# Swaps in a minibinder against UPF0248 protein DRO23_05000

The binder covers a mixed surface on UPF0248 protein DRO23_05000 from Thermoprotei: the N-terminal loop, an exposed tryptophan, a neighbouring strand and several basic side chains. All structures and binding outcomes here are computed, not measured.

Target sequence: MKKSAIRETLNRLLWDPKYKHSREHVIEYKHRENSREVIKKIYIKDIISIGGWYIIVKCGEREKVVPFHRITRIISQEGRVLWAKA

Starting binder: DDENYEPVAYYEVILDSPNGDSYFDLIVYLYEHDDKARLVGPVLFTDKDGFTELIKEFKIEYDLEDYLKNSEKYINELFEKLLKEAIEYLNQ

Modelled complex:
């Protein structure tokens, strides 16, 4: 059985004190808008919980769910790819 | 919990509103662990402002041998439940 690489990476980036200063990293994910797919971005710091197949992200006063399978990349503030979907 | 592992497969059906500004995302994730197969089936709704909400989540477990013989049937049955929930959500 294979542990979820995206889940392990997100937990490390969000909760591991060694990586806490990297919370400005960006997650890119596929979003559907006007019946077409577009890439949207969120910050690691805006994640409020990590579930088994999804994250919950705070956006102003509202929250949204993003499934892991829609996440395509995690990018450092400097533009370096930290994780990418195979 | 098996959800700490990669699903072995997932299946997805998108239901757009007529004008395309909102949609349901019906997903079935398959996990295999020991001698069991577990289906996790969320119904997600994304409103016109781009906010996605989890409406309902089903979890169903089968013996792995039974699942392997009947996988298409079980996946279709779960999608029928997901569709029913999406329709009920629209009617509230």
């Amino acid at each position: 059985m294979k542990k979820s690489a995206i889940r392990e990476t997100l937990n490390r980036l969000l909760w591991d004190p060694k990586y806490k200063h990297s919370r400005e990293h960006v997650i890119e994910y596929k979003h559907r808008e006007n019946s077409r797919e577009v890439i949207k971005k969120i910050y690691i710091k805006d994640i409020i919980s990590i579930g088994g197949w999804y994250i919950i992200v705070k956006c102003g006063e509202r929250e949204k769910v993003v499934p892991f399978h829609r996440i395509t990349r995690i990018i450092s503030q400097e533009g370096r790819v930290l994780w990418a979907k195979a | 919990d098996d959800e700490n592992y990669e699903p072995v497969a997932y299946y997805e059906v998108i239901l757009d509103s007529p004008n395309g500004d909102s949609y349901f995302d019906l997903i079935v994730y398959l996990y295999e662990h020991d001698d069991k197969a577990r289906l996790v089936g969320p119904v997600l709704f994304t409103d016109k402002d781009g906010f996605t909400e989890l409406i309902k989540e089903f979890k169903i477990e089968y013996d792995l041998e039974d699942y392997l013989k009947n996988s298409e049937k079980y996946i279709n049955e779960l999608f029928e439940k997901l569709l029913k929930e999406a329709i009920e959500y629209l009617n509230q």

Each candidate changes binder residues in the reference, the best design so far, and is compared with it.

## p.Glu12Val + p.Phe51Leu

Problem: Glu12, on strand 1, hydrogen-bonds to target His69 and forms a salt bridge with Arg70. Phe51, on strand 4, rests against target Cys59 and Arg62. What do valine and leucine do here?

Solution: Predicted binding is greatly reduced. Val12 keeps only nonpolar contact with His69, while Leu51 retains both partners and adds target Lys64. Losing the carboxylate is a plausible cause, though neither swap is isolated.

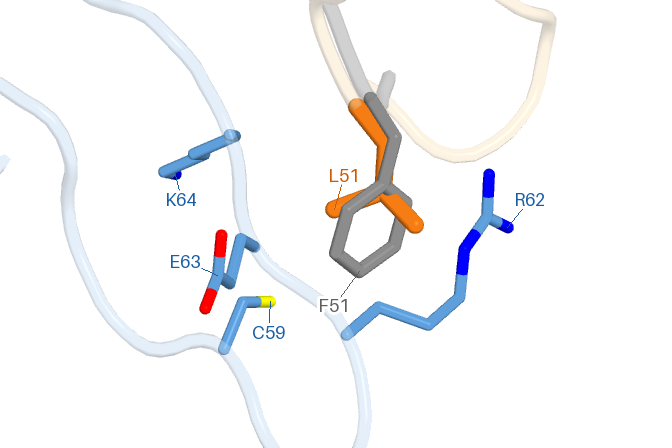
Binder swap p.Phe51Leu beside target Cys59, Arg62, Glu63 and Lys64, with the old side chain gray, the new one orange and target residues blue. Each close-up shows one of several predicted models, with close polar atoms joined by dashes; the discussion ignores those that don't recur across predictions.

## p.Glu6Gln + p.Thr52Asn

Problem: Loop residue Glu6 lies against target Lys2 and Ser4 and hydrogen-bonds to the Lys2 and Ala5 backbones. Thr52, on strand 4, pairs backbones with target Val65 and touches it. How do two amides fare?

Solution: The candidate is a poorer predicted binder. Gln6 keeps only the Lys2 backbone bond, and Asn52 still contacts Val65 but without backbone pairing. Either loss could matter.

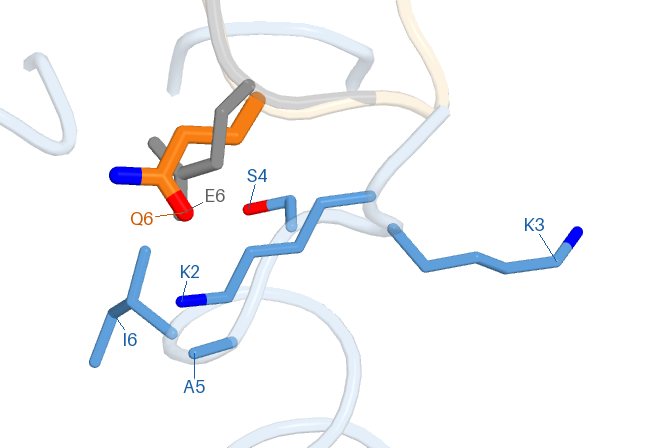
p.Glu6Gln near target Lys2, Ser4 and Ala5.

## p.Tyr23His

Problem: Tyr23, on strand 2, leans on target Arg32. What does a smaller ring do?

Solution: Predicted binding is improved, and this candidate becomes the reference. His23 also leans on Arg32, so the contacts leave the gain unexplained.

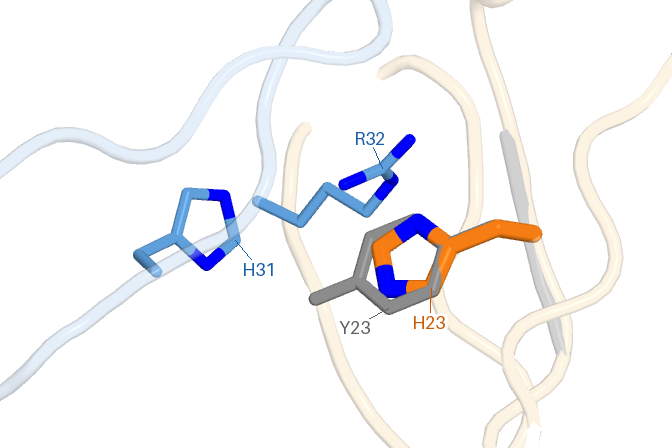
p.Tyr23His beside target His31 and Arg32.

## p.Tyr10Gln + p.Tyr29Thr

Problem: Tyr10, on strand 1, touches target His69. Tyr29, on strand 2, sits against target Trp53 and His69, hydrogen-bonding to the latter. What follows when both rings go?

Solution: The pair is expected to hurt badly. Gln10 still touches His69, but Thr29 has no lasting contact. Threonine is probably too short to span the two target rings, though both swaps may contribute.

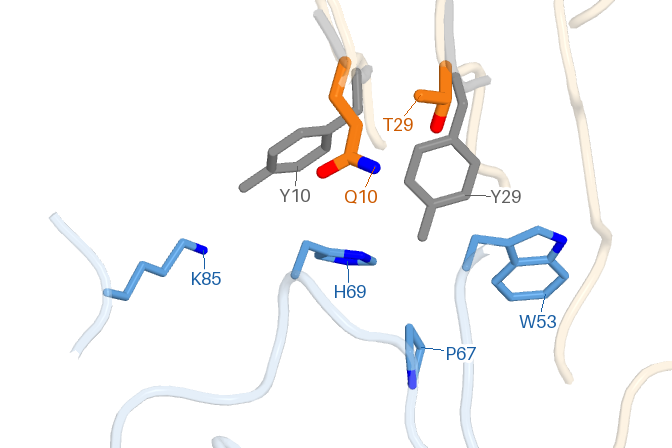
p.Tyr10Gln + p.Tyr29Thr among target Trp53, Pro67, His69 and Lys85.

## p.Glu3Trp + p.Glu6Asp

Problem: In the binder's opening loop, Glu3 touches target Gly52, and Glu6 engages target Lys2, Ser4 and Ala5. What do a bulky ring and a shorter acid change?

Solution: Predicted binding is essentially unchanged, and the reference stays. Trp3 only grazes target Arg7 and Gly52. Asp6 loses Lys2 but hydrogen-bonds to Ser4 and the Ala5 backbone, suggesting that either acid can serve.

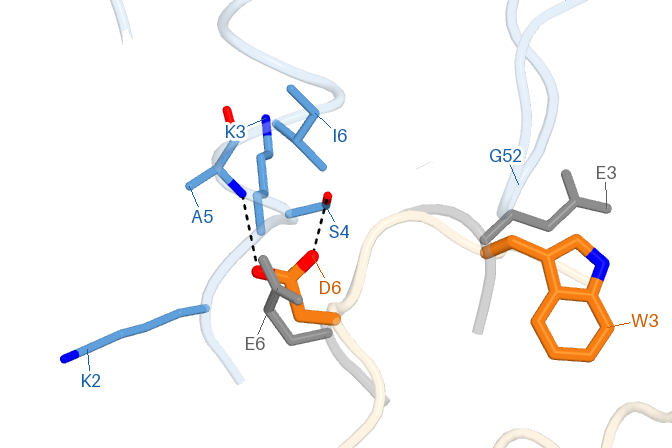
p.Glu3Trp + p.Glu6Asp near target Lys2, Ser4, Ala5 and Gly52.

## p.Tyr31Asp

Problem: Tyr31, on strand 2, just brushes target Gly52 and Trp53. How does aspartate compare?

Solution: This is a much poorer predicted binder. Asp31 makes no persistent contact, and the opening loop's contacts shift. So light a touch hardly explains the drop; perhaps the ring supports the binder's sheet, or charge is unwelcome near Trp53.

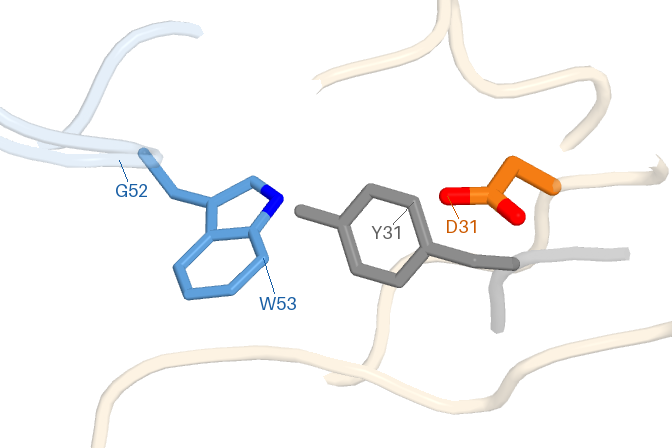
p.Tyr31Asp beside target Gly52 and Trp53.

## p.Leu44Tyr + p.Phe51Val

Problem: Leu44, on strand 3, nestles against target Trp53 and Pro67, while Phe51 meets target Cys59 and Arg62. What if one grows and the other shrinks?

Solution: Predicted binding is sharply reduced. The model cannot place the binder reliably, so new contacts are unknown. Crowding at 44 or lost packing at 51 could be responsible.

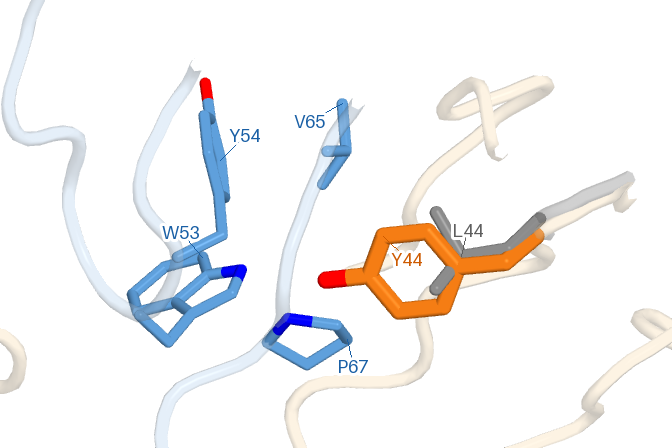
p.Leu44Tyr with target Trp53, Tyr54, Val65 and Pro67.

## p.Tyr29Asp + p.Asp49Ser

Problem: Tyr29 spans target Trp53 and His69, and loop residue Asp49 forms a salt bridge with target Arg62. What do aspartate and serine bring?

Solution: Together they are expected to hurt severely, and no trustworthy binding arrangement emerges. Both candidates lacking Tyr29 fall far, suggesting that its ring matters, but each carries a second swap.

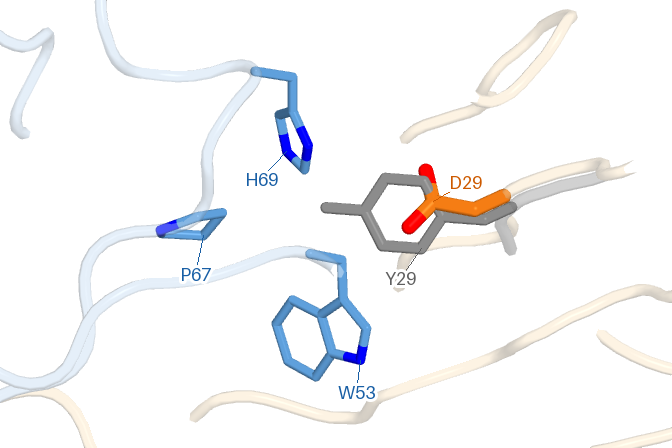
p.Tyr29Asp with target Trp53, Pro67 and His69.

## p.Glu53Tyr

Problem: Binder Glu53, on strand 4, skims target Val65. What does an aromatic side chain do here?

Solution: Predicted binding barely moves, and the swap is not kept. Binder Tyr53 also only skims Val65, so the position seems peripheral.

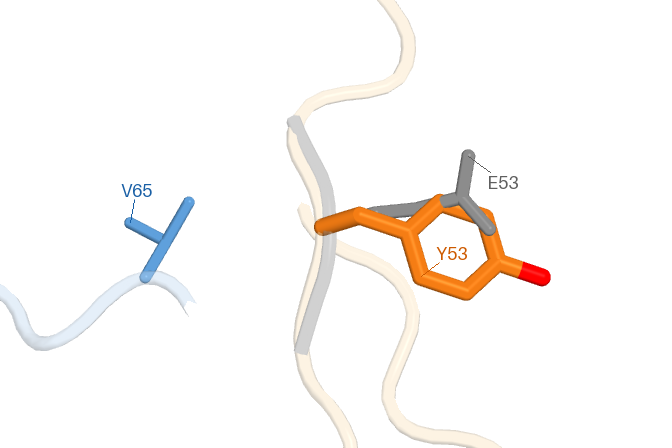
p.Glu53Tyr near target Val65.

## p.Asp21Tyr + p.Leu44Tyr

Problem: Loop residue Asp21 grazes target Asn34, and Leu44 contacts target Trp53 and Pro67. How do two tyrosines fare?

Solution: The candidate is a far poorer predicted binder. Tyr21 still grazes Asn34. Tyr44 keeps Pro67 but trades Trp53 for target Tyr54 and Val65, and binder Pro42 and Leu54 also lose Trp53. Excess bulk at 44 would fit both candidates carrying this swap, although it is never tested alone.

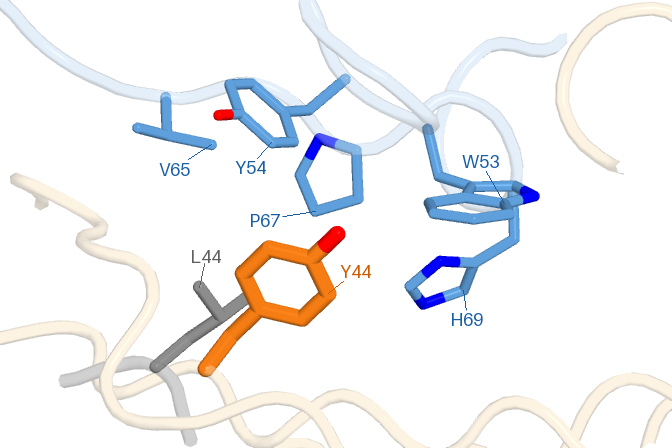
p.Leu44Tyr among target Trp53, Tyr54, Val65, Pro67 and His69.

## p.Asp49Glu

Problem: Asp49 pairs its charge with target Arg62. What does an extra methylene change?

Solution: Predicted binding is about the same, so Asp49 stays. Glu49 keeps the salt bridge, probably because the loop and the flexible arginine accommodate either length.

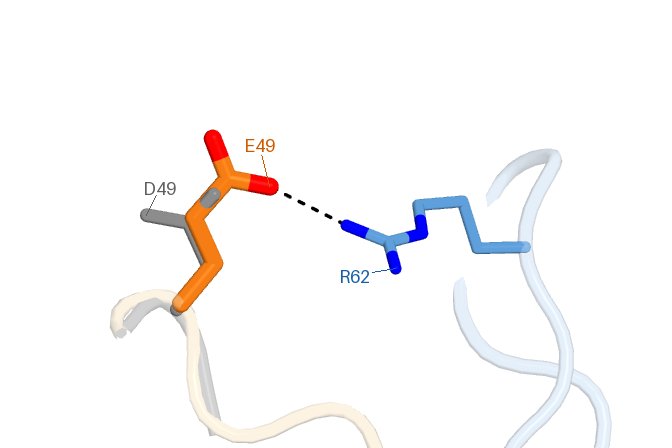
p.Asp49Glu beside target Arg62.

## p.Ser22Thr + p.His33Leu

Problem: Loop residue Ser22 has no regular target contact, while His33, on strand 2, touches target Met1. What do threonine and leucine do?

Solution: This is a better predicted binder and the new reference. Thr22 remains out of contact, Leu33 lies against Met1, and binder Asp16 picks up contact with target Ser35. Leucine may suit the nonpolar methionine better, but the credit belongs to the pair.

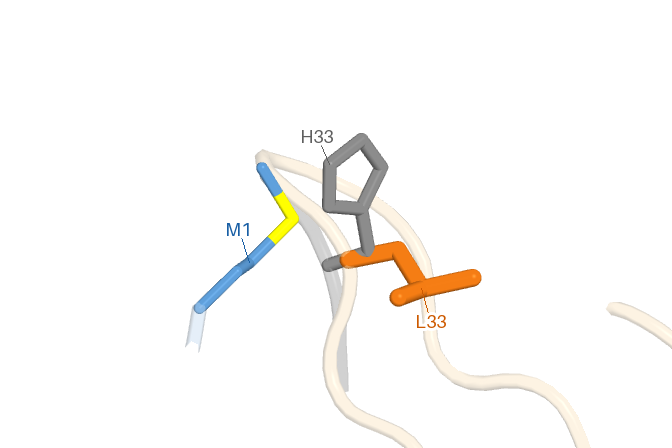
p.His33Leu beside target Met1.

## p.Glu3Asp

Problem: In the current reference, Glu3 has no lasting target contact. Does shortening it matter?

Solution: Predicted binding is effectively unchanged, and Glu3 stays. Asp3 touches target Gly52, but this loop position appears permissive, as with tryptophan earlier.

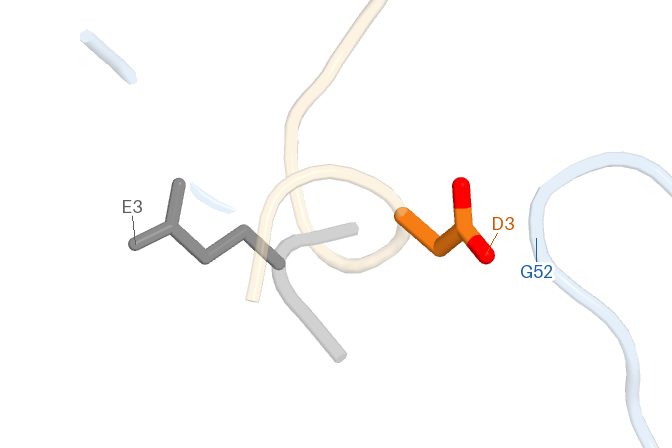
p.Glu3Asp near target Gly52.

## p.Asn4Gly

Problem: Loop residue Asn4 rests on target Arg7 and shares a backbone hydrogen bond with target Ser4. What happens without its side chain?

Solution: The swap is expected to make little difference and is not kept. Gly4 loses Arg7 but retains the backbone bond, and binder Glu3 gains a hydrogen bond to target Lys3. The side chain seems dispensable.

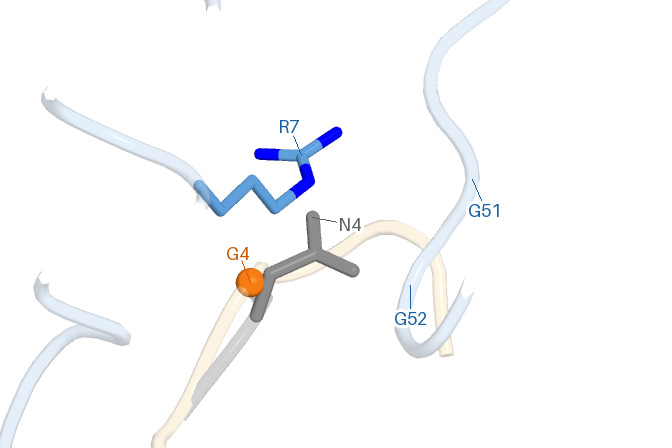
p.Asn4Gly near target Arg7, Gly51 and Gly52.

## p.Lys59Arg

Problem: Binder Lys59, on strand 4, makes no consistent target contact. How does arginine compare?

Solution: Predicted binding holds level, and the reference stands. Arg59 keeps the charge and likewise stays clear of the target, which probably explains the indifference.

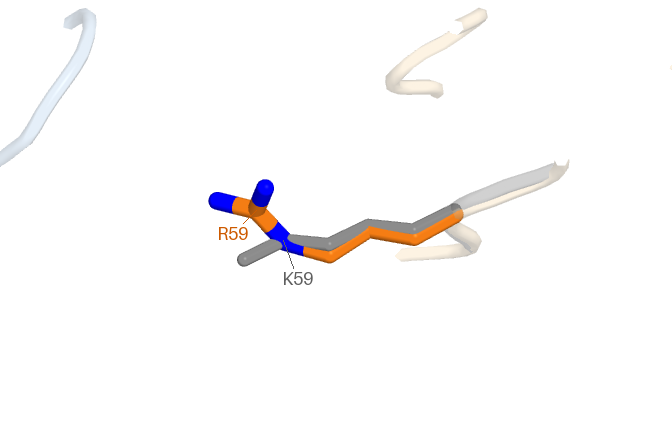
p.Lys59Arg, with no target residue close enough to draw.

## p.Asp16His + p.Ile27Asp

Problem: Asp16, on strand 1, forms a salt bridge with target Arg32 and touches Ser35. Ile27, on strand 2, sits against target His69. What if one loses an acid and the other gains one?

Solution: Predicted binding is strongly reduced. His16 only brushes Arg32. Asp27 hydrogen-bonds to His69, while binder Glu12 and Tyr29 lose their bonds to it. The broken salt bridge and the disturbed His69 network are both plausible causes.

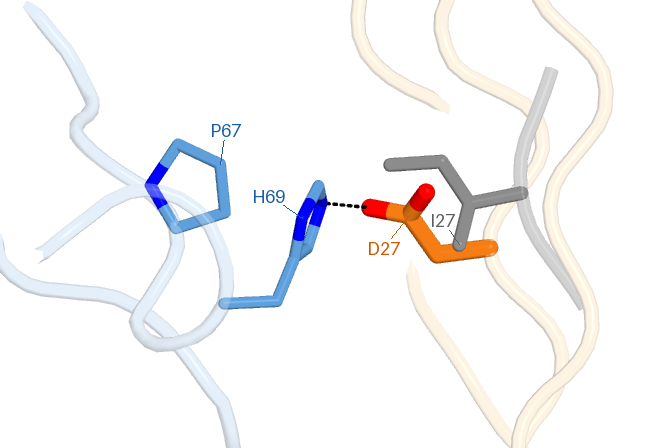
p.Ile27Asp beside target Pro67 and His69.

## p.Phe51Ile + p.Glu88Lys

Problem: Phe51 now contacts target Cys59, Arg62 and Glu63, while Glu88, in the binder's helix, has no steady partner on the target. What do isoleucine and a charge reversal do?

Solution: Predicted binding is roughly unchanged, and neither swap is kept. Ile51 meets target Cys59, Arg62 and Lys64, and Lys88 stays out of contact. Position 51 apparently does not require a ring.

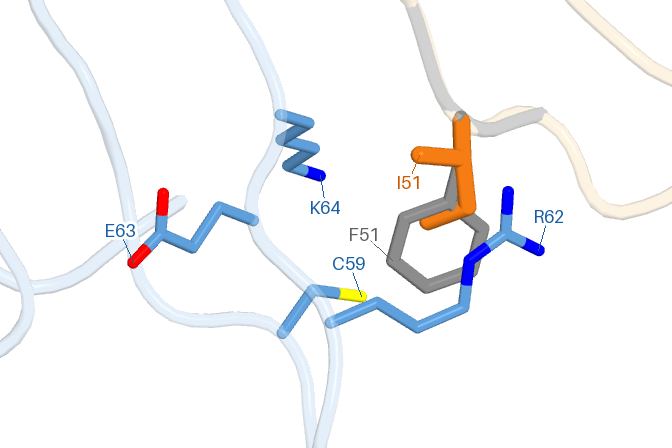
p.Phe51Ile among target Cys59, Arg62, Glu63 and Lys64.

## The resulting design

The best design carries p.Ser22Thr + p.Tyr23His + p.His33Leu. It is a better predicted binder than the start, with a confidently modelled interface.

Final binder: DDENYEPVAYYEVILDSPNGDTHFDLIVYLYELDDKARLVGPVLFTDKDGFTELIKEFKIEYDLEDYLKNSEKYINELFEKLLKEAIEYLNQ

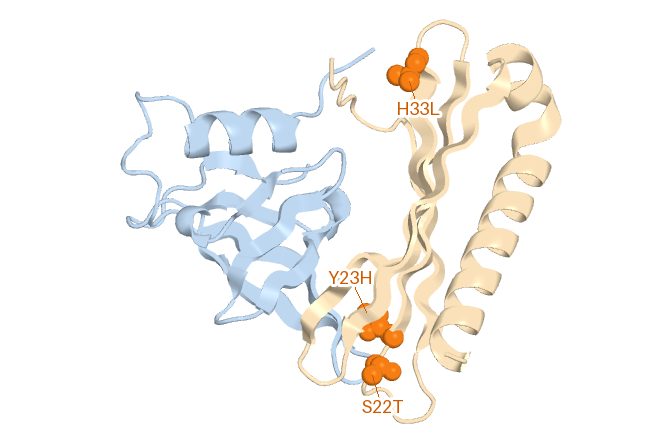
The final complex, with the target pale blue, the binder pale orange and side chains that differ from the start as orange spheres.

## What the target wants

The predictions favor nonpolar and aromatic binder residues around target Trp53, Pro67 and His69: Tyr10, Ile27, Tyr29, Pro42, Leu44 and Leu54, with Tyr31 alongside. Of these, only Tyr31 is tested alone.

They also favor acids facing the target's arginines: Glu12 and Asp25 for Arg70, Asp16 for Arg32, and Asp47 plus either acid at 49 for Arg62. Elsewhere on the binder, they favor histidine at 23, Leu33 together with Thr22, an acid at 6, backbone pairing at 52, and phenylalanine or isoleucine at 51. Positions 3, 4, 53, 59 and 88 tolerate the swaps tried.

The predictions argue against aspartate at 31 and, less certainly because the swaps come in pairs, against shrinking Tyr29, enlarging Leu44, charging position 27 or removing the acids at 12 and 16.